Side-chain swaps in a minibinder against a DUF1573 domain-containing protein

The target was a DUF1573 domain-containing protein from Bacteroidota.

Target sequence: MKNLIFSLLFLLTTPLFAQEAANQATPQNGPEISFTETTHDYGTMQLNADGAFEFEFKNTGNEPLILTQPRSSCGCTVPAWPRQPILPGETEKIKVTYNTGIKGRFQKTVTIASNALVNKNVVLTIKGEVVVPPTEAMPEKPTGVGTSPTSK

Starting binder sequence: PHYSRKQLIEILRAQERFNFRLIYLLFTAPPSEETKEMLRRVEPVMPKKVRRAIRKVINGEEGVEEDVEMIIDAMNERQYLNEMLLELLQ

Predicted structure:
């Protein structure tokens, strides 16, 4: 992807202007993000079970809150996140989905970045274990002589 | 090309403030002179179709709602990359 070259060139061509904006006094008021919980434990899940969970948060500040695209670790996705500003006092949700087609224990993270004054980056964690039912060995395996005569 | 790691982080933080300020202004108000000045600063580094959208907004053209959405999406993508770079440097 050529994005790294463009990102570096972009960063080099705008630092003076961005630096000018950064030198202004930081307001004592602004947006702020507060999550009800930041870790969700699914416990034990069956293979291909529903891996979705919604993390609820509120703009506890006094200015509109804007999120960027969430960053997730391998194996989980954020199919929907609020693109519009979240007004002061409003509650919204981040839906996270784990791919439960992957057997075993997991612990994955999603980073929620925003223009919040204090909690600019919030790490959400999902964890659990995906198991296969105990009946992996199918009973239709033939045992000796019965392989040819059985009606299947 | 002569920035220290610490200086790069400071630049990325300043750029974060710029990016979120521009996104906020594009969402919440008709383009002011402040908004247009910020758009002129980022235009040179944007893809061609985003540059065209920026020029329509700067020139005060009507019916630019889709162009504004395209600019917001581009700025969100740039802030996403900004955040990835910060993570790599920290």
């Amino acid at each position: 992807m050529k994005n790294l070259i463009f990102s570096l060139l972009f960063l080099l061509t705008t630092p003076l202007f961005a630096q000018e904006a950064a030198n202004q006094a930081t307001p004592q008021n602004g947006p702020e993000i507060s999550f009800t919980e930041t870790t969700h434990d699914y416990g034990t899940m069956q293979l291909n079970a529903d891996g979705a969970f919604e993390f609820e948060f509120k703009n506890t500040g006094n200015e509109p809150l804007i999120l960027t695209q969430p960053r997730s670790s391998c194996g989980c996705t954020v199919p929907a996140w609020p693109r519009q500003p979240i007004l002061p006092g409003e509650t919204e949700k981040i839906k996270v989905t784990y791919n439960t087609g992957i057997k075993g224990r997991f612990q994955k993270t999603v980073t929620i970045a925003s223009n919040a004054l204090v909690n600019k980056n919030v790490v959400l964690t999902i964890k659990g274990e995906v198991v296969v039912p105990p009946t992996e060995a199918m009973p239709e395996k033939p045992t000796g002589v019965g392989t040819s005569p059985t009606s299947k | 090309p002569h920035y220290s790691r610490k200086q790069l982080i400071e630049i990325l933080r300043a750029q974060e403030r710029f990016n979120f300020r521009l996104i906020y202004l594009l969402f919440t108000a008709p383009p002011s002179e402040e908004t247009k000045e910020m758009l002129r600063r980022v235009e040179p580094v944007m893809p061609k179709k985003v540059r065209r959208a920026i020029r329509k907004v700067i020139n005060g053209e009507e019916g630019v709602e889709e162009d504004v959405e395209m600019i917001i999406d581009a700025m969100n993508e740039r802030q996403y990359l900004n955040e990835m770079l910060l993570e790599l440097l920290q």

All structures and outcomes here were computed rather than measured, with each effect judged by comparing the scores of predicted interfaces.

1. The first variant made the binder swaps E16K, E77P, L81V and E83Q. E16 had formed a salt bridge with target K120, E83 had bonded to target T68 and R71, and E77 and L81 had grazed target N3. Predicted binding was much weaker than for the starting design. The model could not place the variant reliably. Likely causes included the loss of both acids, a lysine facing another lysine, and a proline disrupting helix 4.

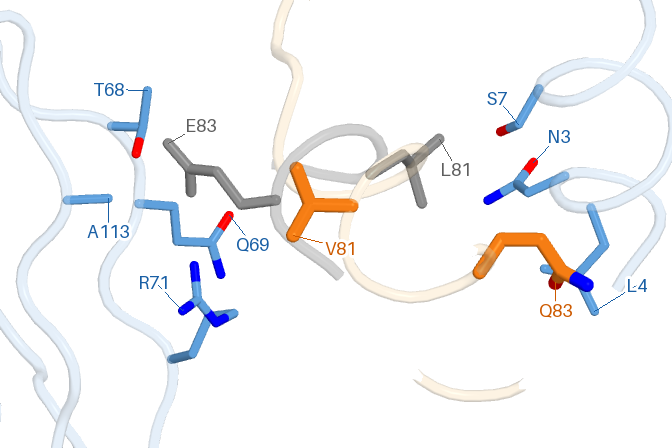
E83Q and L81V laid onto the earlier pose near target T68, R71 and N3, with old side chains gray, new ones orange and target residues blue. These views use one predicted model apiece and draw its polar contacts as dashes; only those that persist from model to model count as bonds in the text.

2. P1G, E16D, D73S and E77M were tried on the starting design. Binder E16 and D73 had paired with target K120 and R83 respectively, E77 had brushed target N3, and P1 had no lasting contact. The variant was inferior by the score. D16 kept its salt bridge, but the other new residues made no stable contact. The binder moved, and its N76 lost a hydrogen bond to the backbone of target L67. Removing the charge opposite target R83 was a plausible cost.

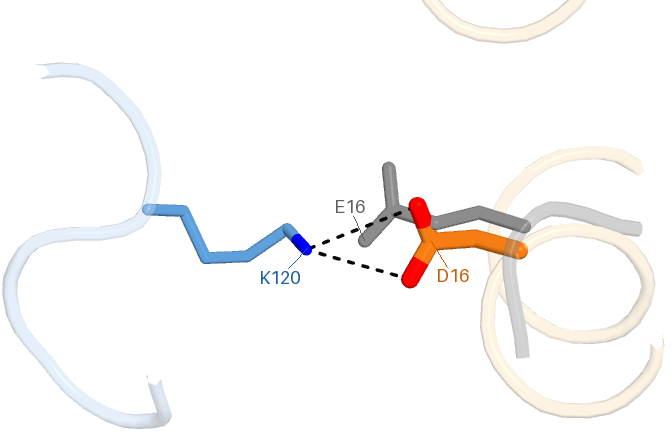
E16D beside target K120.

3. The single swap M38I changed a helix 2 residue that had no consistent contact with the target. Predicted binding stayed about the same, and the starting design was kept. The binder settled differently, but I38 also stayed clear of the target, which probably explained the indifference.

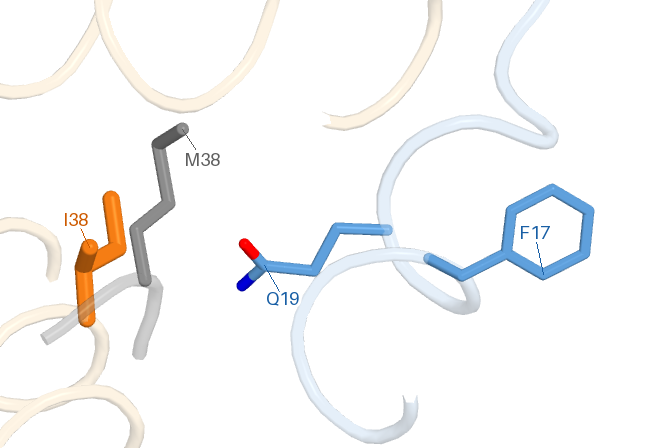
M38I with target F17 and Q19.

4. This variant combined L12I, Q15E, F18I and R78L. Binder Q15 and R78 had rested against target F10 and binder F18 against target F17, while L12 had no regular partner. The modelled interaction got weaker. I18 still met target F17, but the binder shifted, bringing E15 and, faintly, I12 to target L11, and L78 just to target S7. Binder E83 traded its hydrogen bond from target T68 to N121, and the links to target K120 and L67 disappeared. The swaps may have upset the fit along the target's hydrophobic N-terminal helix.

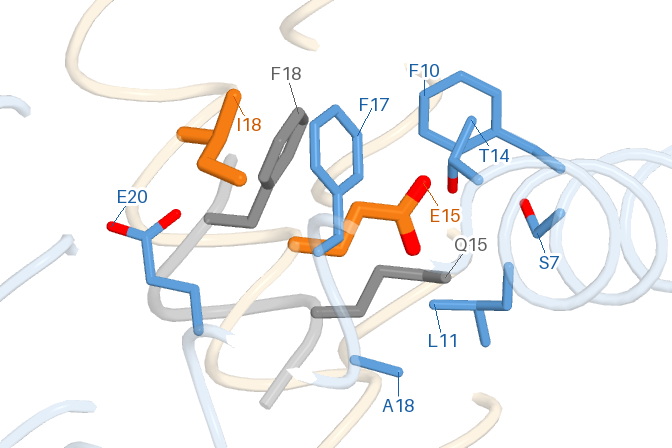
Q15E and F18I near target F10, L11 and F17.

5. Next came R17V, F20W, I23G and E77P. Binder F20 had nestled among target I66, T68, S114 and N115, and I23 had leaned on I66. E77 had skimmed target N3, and R17 had no persistent contact. By the model, the variant was far less likely to bind. No dependable complex emerged. Glycine removed a hydrophobic side chain, tryptophan added bulk, and both glycine and proline destabilize helices, so several explanations were possible.

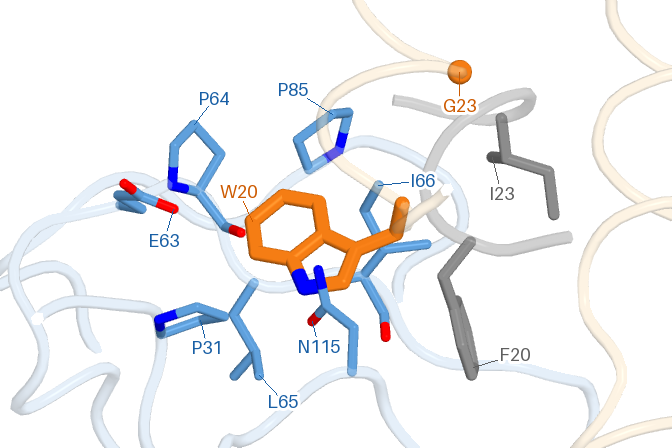
F20W and I23G laid onto the earlier pose near target P64, I66 and N115.

6. The starting design then received L12I, F20Y, F27Y and N76F. Binder F20 had lain against target I66, T68, S114 and N115, and F27 against target R83, Q84 and P85. N76 had touched target T68 and hydrogen-bonded to the backbone of L67 and Q69, while L12 had no firm contact. Predicted binding was stronger, and this became the best design so far. Both tyrosines kept their predecessors' partners, I12 remained free, and F76 covered target I66, T68 and R83. Elsewhere, binder Y3 and Y24 reached target T14 and P85 respectively, and binder Q15 hydrogen-bonded to target T13. Burying more of I66 may have outweighed the lost backbone bonds, though no swap was tested alone.

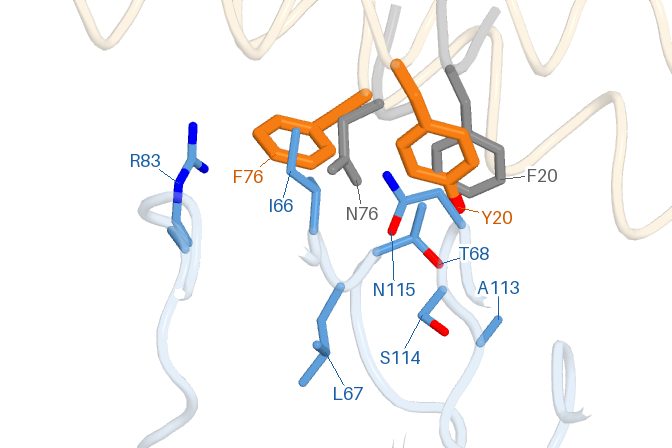
F20Y and N76F around target I66, T68, R83 and N115.

7. I11W, E16Y, L85Q and L88N were made on variant 6. Binder I11 had sat against target F17 and A18, and L88 against target F6. L85 and E16 had lightly touched target F6 and K120 respectively. The modelled interaction got much weaker. The binder moved, W11, Q85 and N88 found no lasting partners, and Y16 only grazed target S114. Binder Y3 and Q15 also lost contacts with the target helix, whose nonpolar face probably suited the original aliphatic residues better.

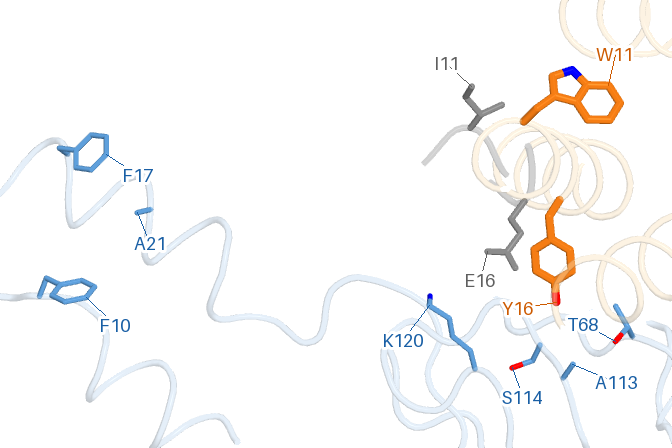
I11W and E16Y with target F17, A21, S114 and K120.

8. Y20W alone replaced the binder tyrosine lodged among target I66, T68, S114 and N115. The variant was far inferior by the score. Its position on the target became uncertain. Since phenylalanine and tyrosine had both fitted here, the larger indole was probably too bulky or poorly shaped for the site.

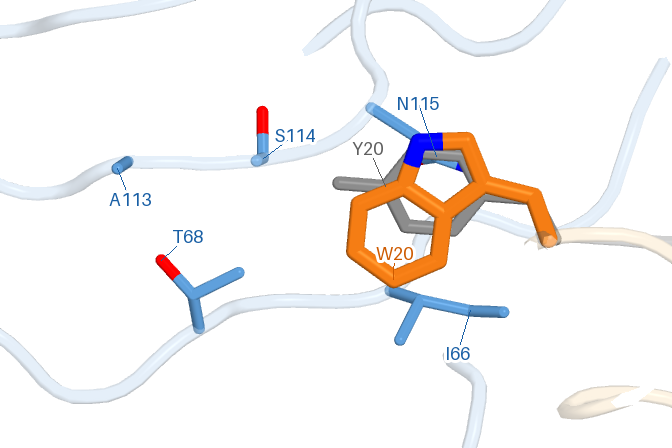
Y20W among target I66, T68, S114 and N115.

9. Another lone swap, L85P, altered a helix 4 residue that had only brushed target F6. Predicted binding fell sharply. The model gave no trustworthy arrangement of the chains. So faint a contact hardly explained this. More likely proline, which lacks a backbone NH, distorted the helix carrying binder F76, Y80 and E83.

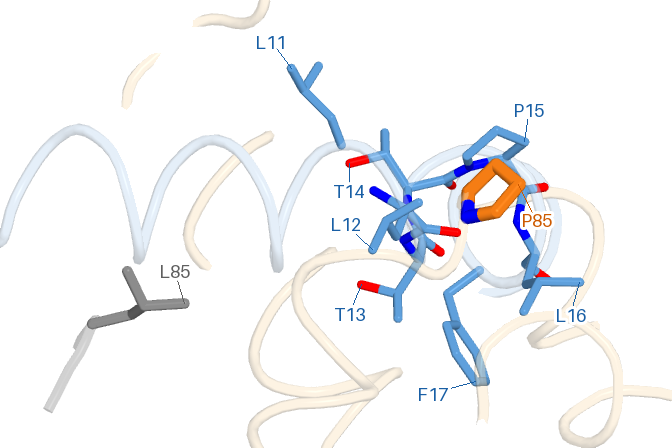
L85P laid onto the earlier pose, with target residues L11 through F17.

10. The swaps were A14Q, Y20I, Y24R and M84I. Binder A14 had fitted against target E20 and A21, Y20 against the target's I66 and N115 patch, and Y24 against target P64 and P85. M84 had just reached target R71. This variant was much less likely to bind, by the model. It could not be positioned with confidence. Losing the ring at position 20 and putting a charge beside the target's prolines were both plausible reasons.

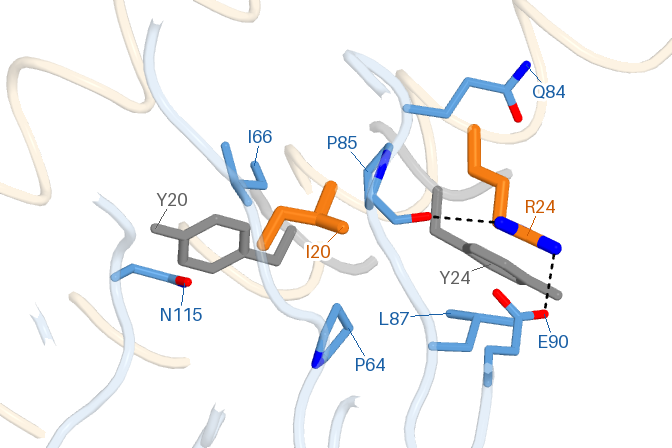
Y20I and Y24R near target P64, I66, P85 and N115.

11. E16D, Y20R, F76E and M84R went in together. Binder Y20 and F76 had shared target I66 and T68, while E16 and M84 had marginal contacts with target K120 and R71 respectively. The score put the variant far below the best design so far. No reliable complex was predicted. Charged groups had replaced both rings around hydrophobic I66, and binder R84 may also have repelled target R71.

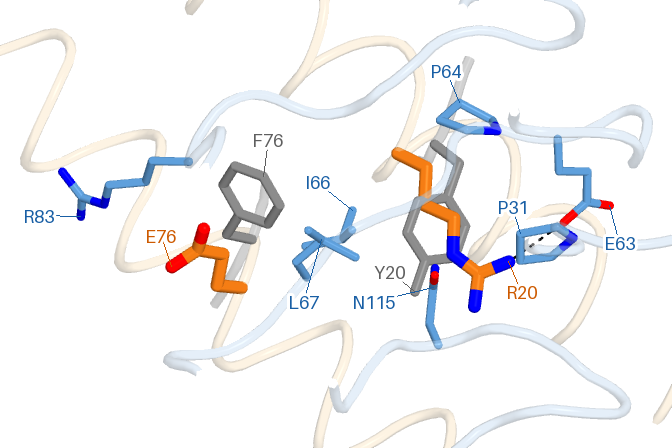
Y20R and F76E near target I66, R83 and N115.

12. E83W was tested alone. In variant 6, binder E83 had hydrogen-bonded to target T68 and rested on T68 and A113. The modelled interaction got stronger, making this the best design so far. W83 spread across target T68, R71, T111 and A113 and hydrogen-bonded to N121, although binder Y20 and Q79 lost their packing against T68. The indole probably helped by covering more surface while offering a polar NH.

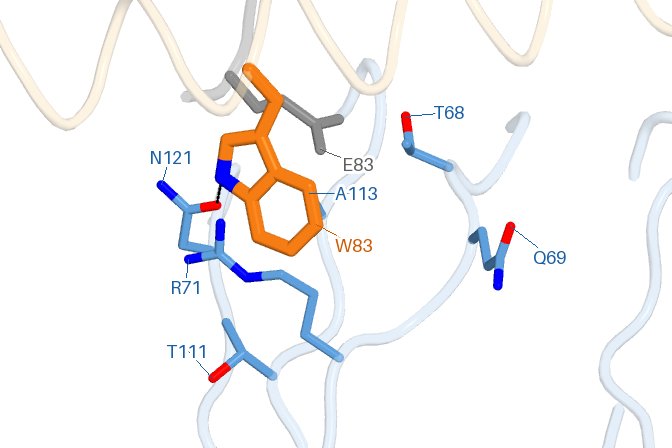
E83W with target T68, R71, T111, A113 and N121.

13. Variant 12 was given R17K, D73K, F76W and M84Q. Binder D73 had formed a salt bridge with target R83, and F76 had contacted target I66 and R83. Binder R17 had touched target Q24, and M84 target F6. Predicted binding was far weaker. The model settled on no credible placement. K73 would have set like charges together, and W76 may have crowded its site, but their effects could not be separated.

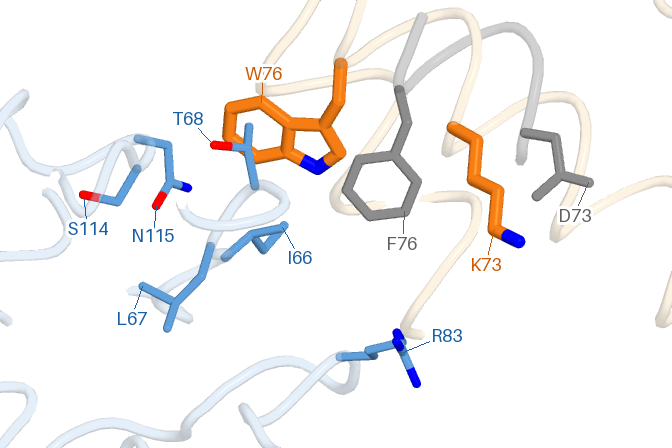
F76W and D73K near target I66, T68 and R83.

14. This variant carried Q15M, F18L, Y27P and W83F. Binder Q15 and F18 had met target F17, with Q15 also hydrogen-bonding to T13. Y27 had lain along target R83 to P85, and W83 had covered the target's A113 patch and bonded to N121. By the model, binding became much less likely. The complex was too uncertain to read. Proline in helix 1 was a likely culprit, and neither M15 nor F83 could be expected to keep the old hydrogen bonds.

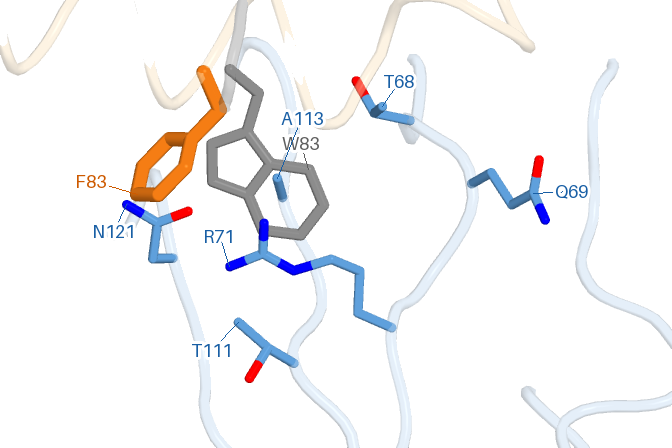
W83F laid onto the earlier pose near target T68, A113 and N121.

15. Y20I, Y24V, F76E and R78L followed. Binder Y20 and F76 had flanked target I66, with Y20 now hydrogen-bonded to target T68. Y24 had rested on target P64 and P85, and R78 had grazed target L9 and T13. The variant was greatly inferior by the score. No convincing binding mode appeared. Replacing these rings with smaller or charged groups probably left the hydrophobic patch poorly covered.

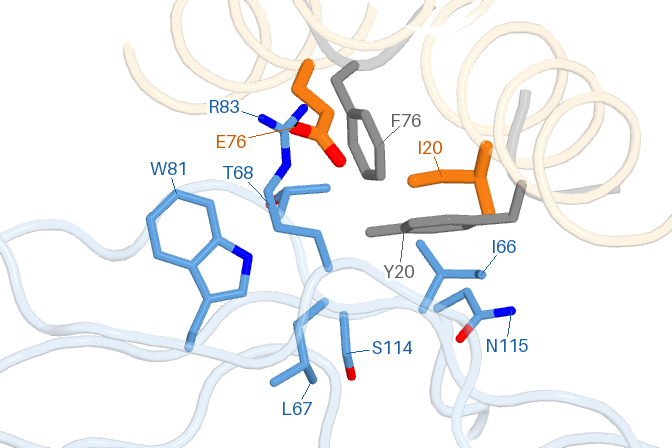
Y20I and F76E around target I66, T68 and R83.

16. E10R, Y27F, F76Y and W83E were applied to variant 12. Binder E10 had skimmed target A21, Y27 had lain along target R83 to P85, F76 had met target I66 and R83, and W83 had occupied the patch by target A113 and N121. Predicted binding was much weaker. Yet R10 and F27 kept the same partners, Y76 added a hydrogen bond to the backbone of target R83, and E83 bonded to target T68 and R71. Binder E16 also regained its salt bridge with target K120. The contacts did not explain the decline.

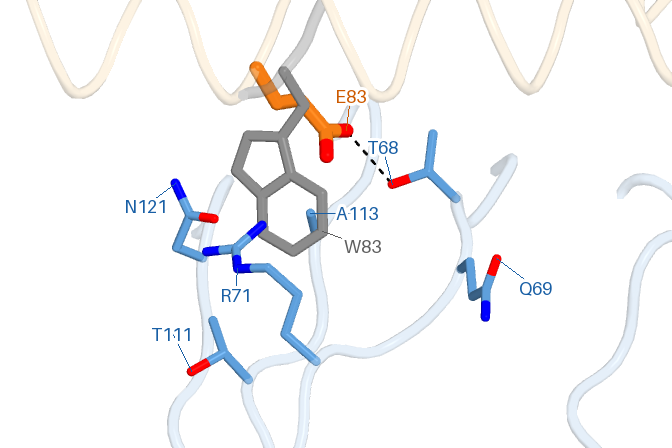
W83E near target T68, R71, A113 and N121.

17. The swaps here were R13N, Y24W, E69V and Q79Y. Binder R13 had pressed against the like-charged target K120, and Y24 against target P64 and P85. E69 had formed a salt bridge with target R83, and Q79 had brushed target T68. The modelled interaction weakened greatly. The binder's location could not be established. Any relief of repulsion at K120 may have been outweighed by the lost salt bridge or the added bulk at positions 24 and 79.

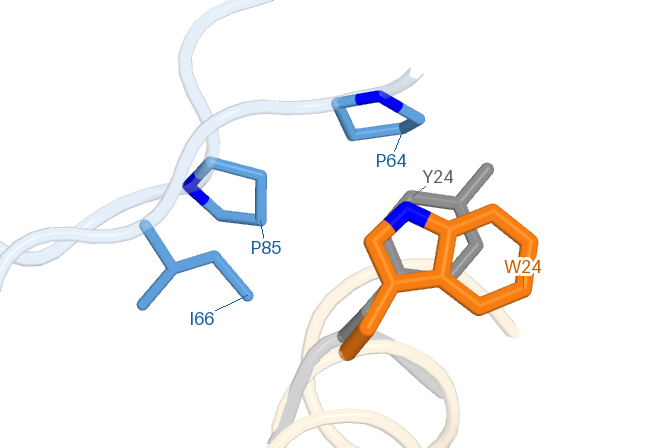
Y24W laid onto the earlier pose near target P64, I66 and P85.

18. Y24L, P31D, R78Q and W83E were made on variant 12. Binder Y24 had contacted target P64 and P85, R78 had grazed target L9 and T13, and P31 had no stable contact. W83 had covered target T68, R71, T111 and A113 and bonded to N121. The variant was superior by the score and became the best design so far. L24 kept both proline contacts, D31 stayed free, Q78 brushed target F6, and E83 held on to target A113 and N121. Binder Q79 regained target T68, binder Y27 lost target R83, and binder R13 no longer sat close to target K120. A snugger leucine or reduced repulsion may have helped, but no single swap could be credited, least of all W83E, which variant 16 had shared.

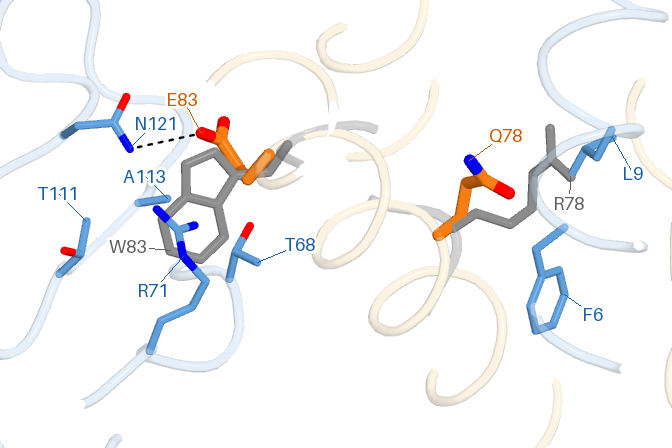
W83E and R78Q with target F6, L9, A113 and N121.

Variant 18 was the best overall, with a confidently modelled interface and predicted binding far stronger than at the start. It carried L12I, F20Y, Y24L, F27Y, P31D, N76F and R78Q, with position 83 back at glutamate.

Final binder sequence: PHYSRKQLIEIIRAQERFNYRLILLLYTAPDSEETKEMLRRVEPVMPKKVRRAIRKVINGEEGVEEDVEMIIDAMFEQQYLNEMLLELLQ

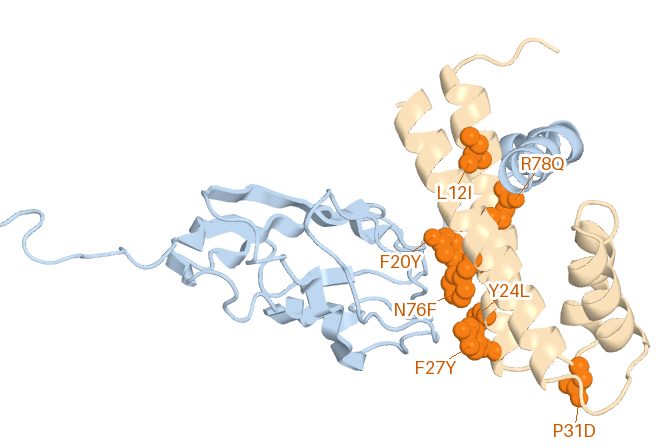
The final complex, with the target pale blue, the binder pale orange and side chains that differ from the start as orange spheres.

The predictions favored a hydrophobic cluster around target I66, built from binder Y20, I23 and F76, with L24 and Y27 covering the neighbouring target prolines. Position 20 suited tyrosine or phenylalanine, and position 24 leucine or tyrosine. A second patch set binder I11, I12, A14, Q15 and F18 against the target helix around F10 and F17, where mostly nonpolar side chains were retained.

At the edges, the preferred designs kept acids opposite target arginines, with binder D73 facing R83 and binder E87 facing R71, while binder R41 paired with target E20. Binder Q79 and Y80 covered target T68. Position 83 accommodated tryptophan or glutamate, each able to touch target A113 and hydrogen-bond to N121, with the outcome depending on the other swaps.

The clearest things to avoid, by the model, were tryptophan at binder position 20 and proline at 85, each very damaging alone. Evidence from combined swaps also argued against other prolines within helices, charged residues around target I66, isoleucine at binder position 20, and removal of the acids facing target R83.